# Swap by swap: a nanobody against a BACK domain-containing protein

The target is a BACK domain-containing protein from Protopolystoma xenopodis.

Target sequence: MEQDEDFLTLSADQLQQLVSSDKLCVSEEQVLDAVLRWLRHDPVGRQAEAPRLCSRVRFALLPRDCLLHLSRSEEFLTEQPWCKDFLIEALTYHLLPWEERRRIGSDRVKPRAPVGRPKLKK

Starting nanobody, numbered sequentially: QVQLVESGGGLVQAGGSLRLSCAASGRTFSINSAGWFRQAPGKERDIVAAILGPGGSTYYADSVKGRFTISRDNAKNTVYLQMNSLKPEDTAVYYCNAVLENLRTGGVYDSWGQGTQVTVSS

All structures and effects of swaps described here come from computational prediction, not measurement.

## Trial 1: V108L

Q: What does a longer aliphatic side chain in CDR3 do?

A: V108L is computed to be neutral, so the starting design stays as the parent, the best design so far. Val108 lies against the target's Lys84 and Ile88, and its backbone hydrogen-bonds to Ser71. Leucine trades Lys84 for packing against Ser71, Leu87 and Leu91, and adds a backbone bond to Arg72. Extra contacts alone do not guarantee a gain.

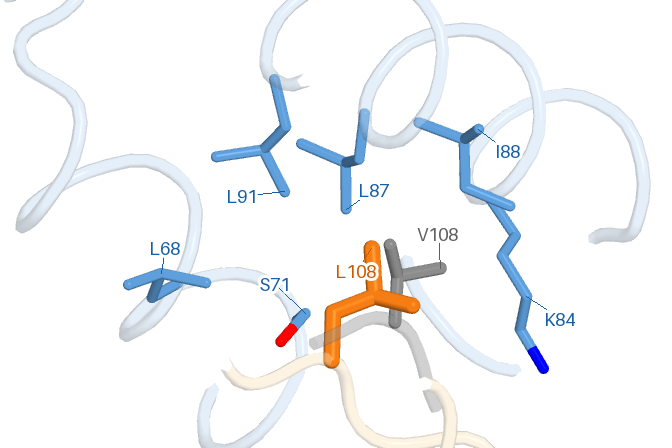
V108L near target Ser71, Leu87, Ile88 and Leu91, with the old side chain gray, the new one orange and target residues blue. Throughout, dashed lines are the polar contacts of just the one model drawn; only those that persist from model to model count as bonds in the text.

## Trial 2: A34F/N97W

Q: How do aromatic rings in CDR1 and CDR3 fare together?

A: A34F/N97W is computed to be unfavorable. In the parent, Ala34 grazes the target's Leu95 and Asn97 rests against it. The variant cannot be placed reliably. Two large rings may crowd that leucine, though neither swap is tested alone.

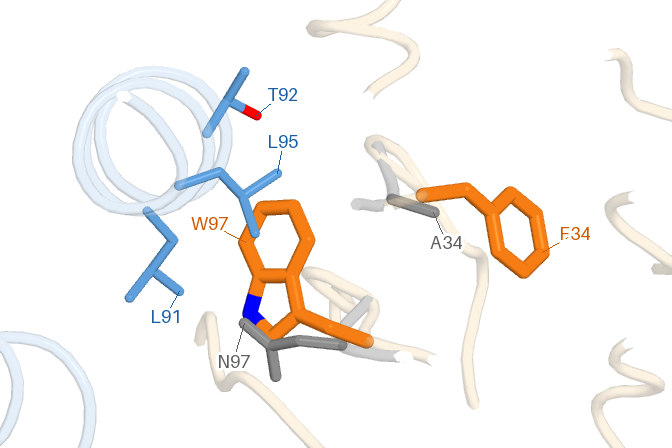
A34F/N97W laid onto the parent's pose, near target Leu91, Thr92 and Leu95.

## Trial 3: D110N

Q: What if a CDR3 aspartate becomes an amide?

A: D110N is computed to be favorable and becomes the parent. Asp110 forms a salt bridge with the target's Arg64, whereas Asn110 lies against Leu91. The binder's Val99 also picks up target Ile88. A neutral side chain may be easier to accommodate beside this hydrophobic patch.

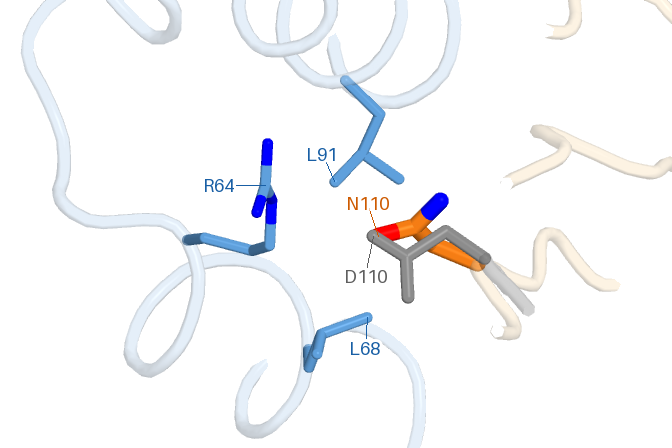
D110N with target Arg64, Leu68 and Leu91.

## Trial 4: S33V

Q: What happens when a CDR1 serine becomes valine?

A: S33V is computed to be strongly unfavorable. Ser33 touches and hydrogen-bonds to Thr92 on a target helix. Valine has no hydroxyl to offer, which may be why the variant finds no dependable binding position.

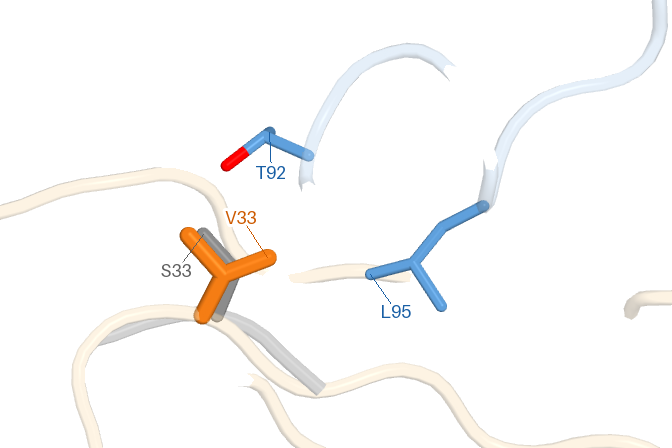
S33V beside target Thr92 and Leu95.

## Trial 5: S33R/Y59F

Q: How about arginine in CDR1 with phenylalanine in CDR2?

A: The pair S33R/Y59F is computed to be strongly unfavorable, with no convincing complex. Arginine replaces the small serine beside target Thr92, while Tyr59, which covers target Leu96, Pro97 and Glu100, loses its hydroxyl. Trial 4 makes position 33 a suspect, but the two effects cannot be separated.

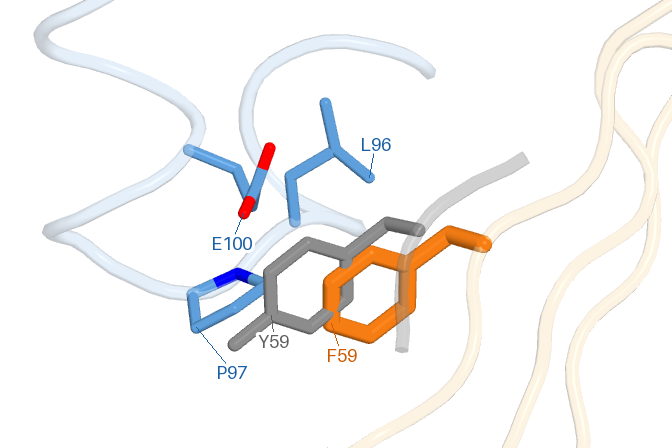
Y59F with target Leu96, Pro97 and Glu100.

## Trial 6: S33V/V108F

Q: What does valine at 33 do alongside an aromatic ring at 108?

A: Together, S33V/V108F is computed to be favorable, and both swaps enter the parent. Val33 gives up the hydrogen bond to target Thr92 and only skims the surface. Phe108 keeps valine's contacts with target Leu87 and Ile88, leaves Lys84, and adds Ser71 and Leu91, with backbone bonds to Ser71 and Arg72. The binder's Val99, Glu101 and Asn110 lose some packing.

Since S33V alone does so poorly, the rescue points to Phe108. Leucine reached the same residues in an earlier parent without benefit, so the broad ring may fill the space better.

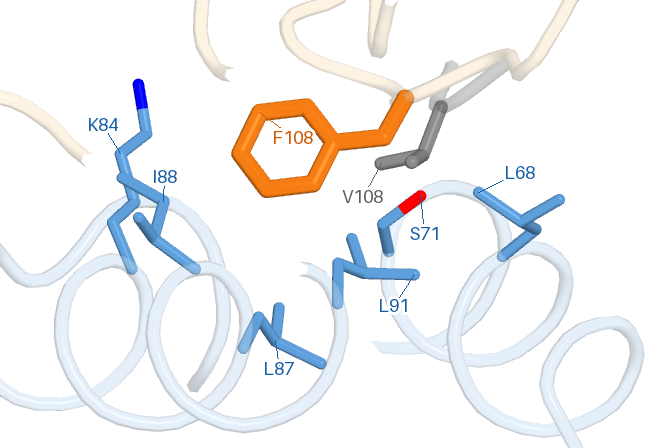
V108F, with the old binder laid onto the new pose, near target Ser71, Leu87, Ile88 and Leu91.

## Trial 7: P54D/G106D

Q: What comes of adding aspartates to CDR2 and CDR3?

A: P54D/G106D is computed to be strongly unfavorable. The parent's Pro54 sits against target Ile88 and its Gly106 brushes target Ser71, but the variant's placement is uncertain. A charge beside isoleucine could be costly, as could reshaping either loop.

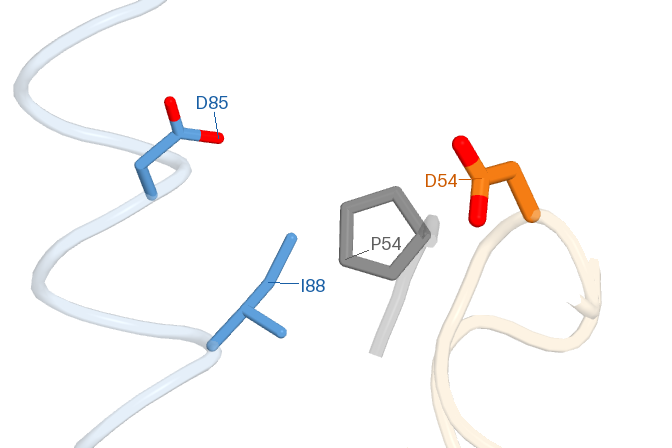
P54D laid onto the parent's pose, beside target Asp85 and Ile88.

## Trial 8: F108W/N110T

Q: How does CDR3 respond to a larger ring and a threonine?

A: The combination F108W/N110T is computed to be unfavorable. Trp108 retains phenylalanine's contacts and adds target Lys84. Thr110 keeps the hydrogen bond to target Arg64 and the contact with Leu68, but no longer packs against Arg64. The binder's Val33 and Ile47 even gain packing, so the contacts do not readily explain the decline.

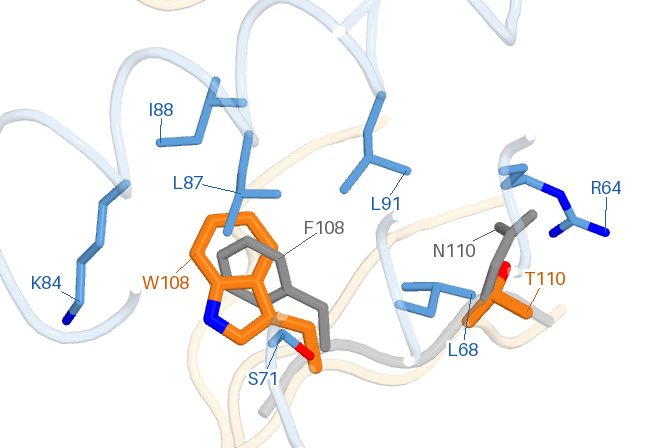
F108W/N110T among target Arg64, Leu68, Lys84, Ile88 and Leu91.

## Trial 9: N32W

Q: What does tryptophan do at position 32 of CDR1?

A: N32W is computed to be unfavorable. Both asparagine and tryptophan lean on the target's Ile88. The added bulk finds no new partner, though the contacts leave the penalty unexplained.

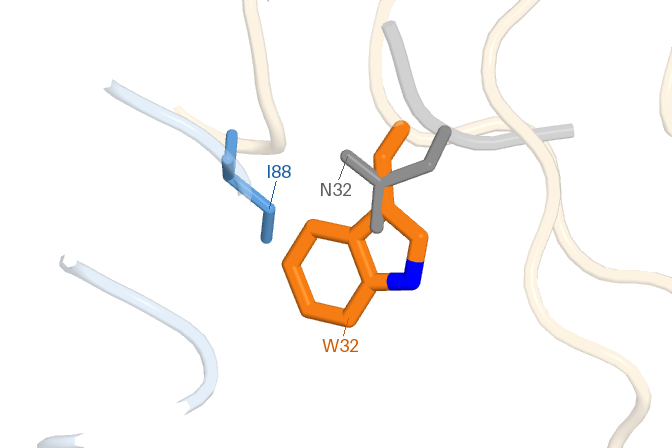
N32W beside target Ile88.

## Trial 10: G53P

Q: What if a CDR2 glycine becomes proline?

A: The effect of G53P is computed to be neutral, and the parent stands. Gly53 lies just within reach of target Ile88 and Thr92, while proline settles against Ile88. Any benefit from that packing may be offset by the restricted backbone.

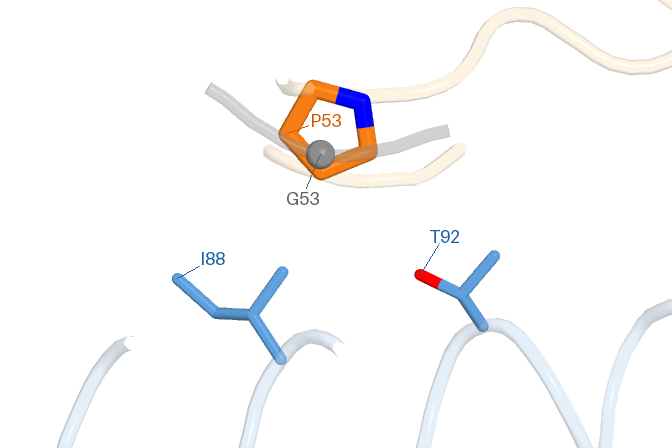
G53P with target Ile88 and Thr92.

## Trial 11: F108D

Q: How does a negative charge fare at position 108?

A: F108D is computed to be strongly unfavorable, and no reliable complex emerges. The parent's ring covers target Leu87, Ile88 and Leu91. Aspartate would cover less of these nonpolar side chains and have to shed water to sit among them.

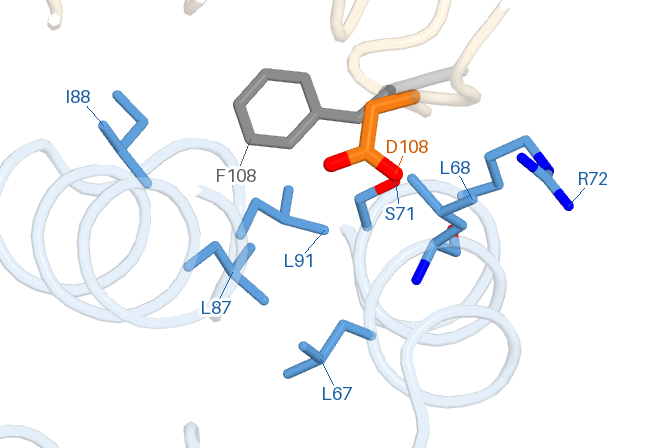
F108D laid onto the parent's pose, near target Ser71, Arg72, Leu87, Ile88 and Leu91.

## Trial 12: F108N

Q: And an uncharged polar residue there?

A: F108N, too, is computed to be strongly unfavorable, with no trustworthy placement. Charge therefore cannot be the whole story. The likelier shared cause is losing the ring's hydrophobic contact with target Leu87, Ile88 and Leu91.

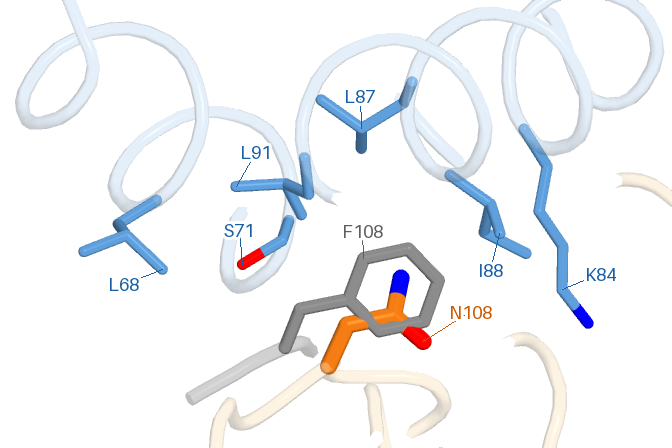
F108N with target Ser71, Leu87, Ile88 and Leu91.

## Trial 13: N32P

Q: What does proline do at position 32?

A: N32P is computed to be favorable and joins the parent. Like asparagine, proline rests on target Ile88. Elsewhere, the binder's Glu101 regains packing with target Lys84, and its Tyr59 loses target Leu96. With the local partner unchanged, proline may help by holding CDR1 in a suitable shape, a constraint tryptophan does not supply.

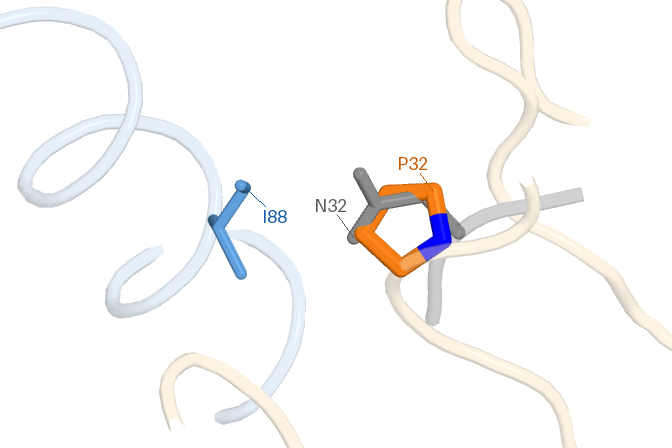
N32P beside target Ile88.

## Trial 14: Y109P

Q: What about proline in CDR3?

A: Y109P is computed to be strongly unfavorable. Tyr109 lies along the target's Arg72, and the variant has no well-defined docking position. Proline removes the aromatic ring and a backbone NH, and may distort neighboring Phe108, whose backbone bonds to target Ser71 and Arg72.

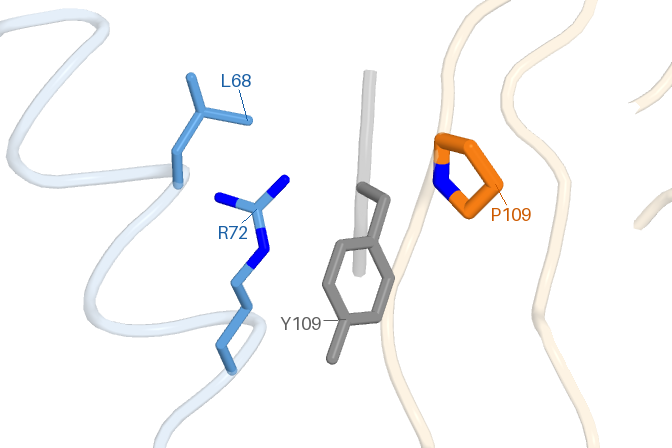
Y109P with target Leu68 and Arg72.

## Trial 15: F108V

Q: What happens when position 108 returns to valine?

A: The reversion F108V is computed to be strongly unfavorable. Valine still meets target Ser71, Lys84 and Ile88, but loses Leu87, Leu91 and the backbone bond to Arg72. The binder's Val33 gains target Thr92, while Gly53 loses its bond to that residue and Pro54 leaves target Asp85 and Ile88. In this parent, the ring appears to help seat CDR2 as well.

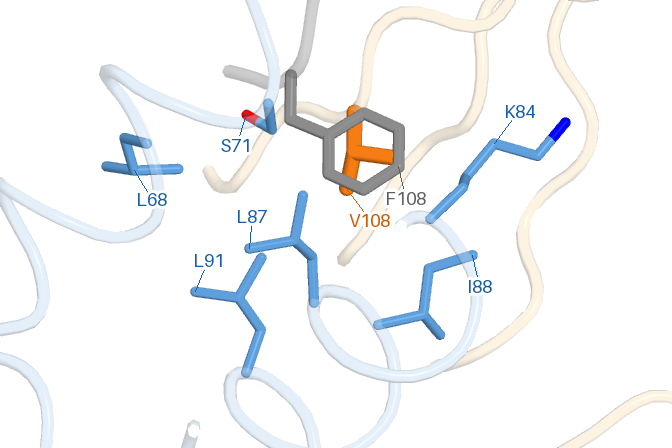
F108V with target Ser71, Lys84, Leu87, Ile88 and Leu91.

## The resulting design: N32P/S33V/V108F/D110N

The best design comes from trial 13 and is computed to be far more favorable than the start.

Final sequence: QVQLVESGGGLVQAGGSLRLSCAASGRTFSIPVAGWFRQAPGKERDIVAAILGPGGSTYYADSVKGRFTISRDNAKNTVYLQMNSLKPEDTAVYYCNAVLENLRTGGFYNSWGQGTQVTVSS

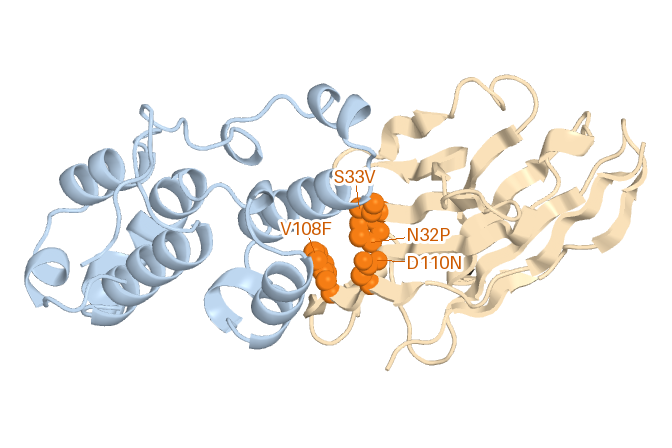
The final complex, with the target pale blue, the binder pale orange and side chains that differ from the start as orange spheres.

## What this target wants

The predictions favor covering the target's helical patch of Leu87, Ile88 and Leu91 with phenylalanine at binder position 108, its backbone bonded to target Ser71 and Arg72. Next to it, they favor keeping Tyr109 against target Arg72 and using asparagine rather than aspartate at 110, near target Arg64. In CDR1, they prefer proline at 32 against target Ile88.

The rest of the modelled interface is less tested. The binder's Leu52, Gly53 and Pro54 follow the target from Asp85 to Leu96, Phe37 and Asn97 meet target Leu95, and Glu101 forms a salt bridge with target Lys84.

The predictions argue against small or polar residues at 108, proline at 109 and tryptophan at 32. They also disfavor paired aromatics at 34 and 97 and paired aspartates at 54 and 106. Valine at 33 is tolerated alongside Phe108 but never shown to help, and is best avoided when 108 is also valine.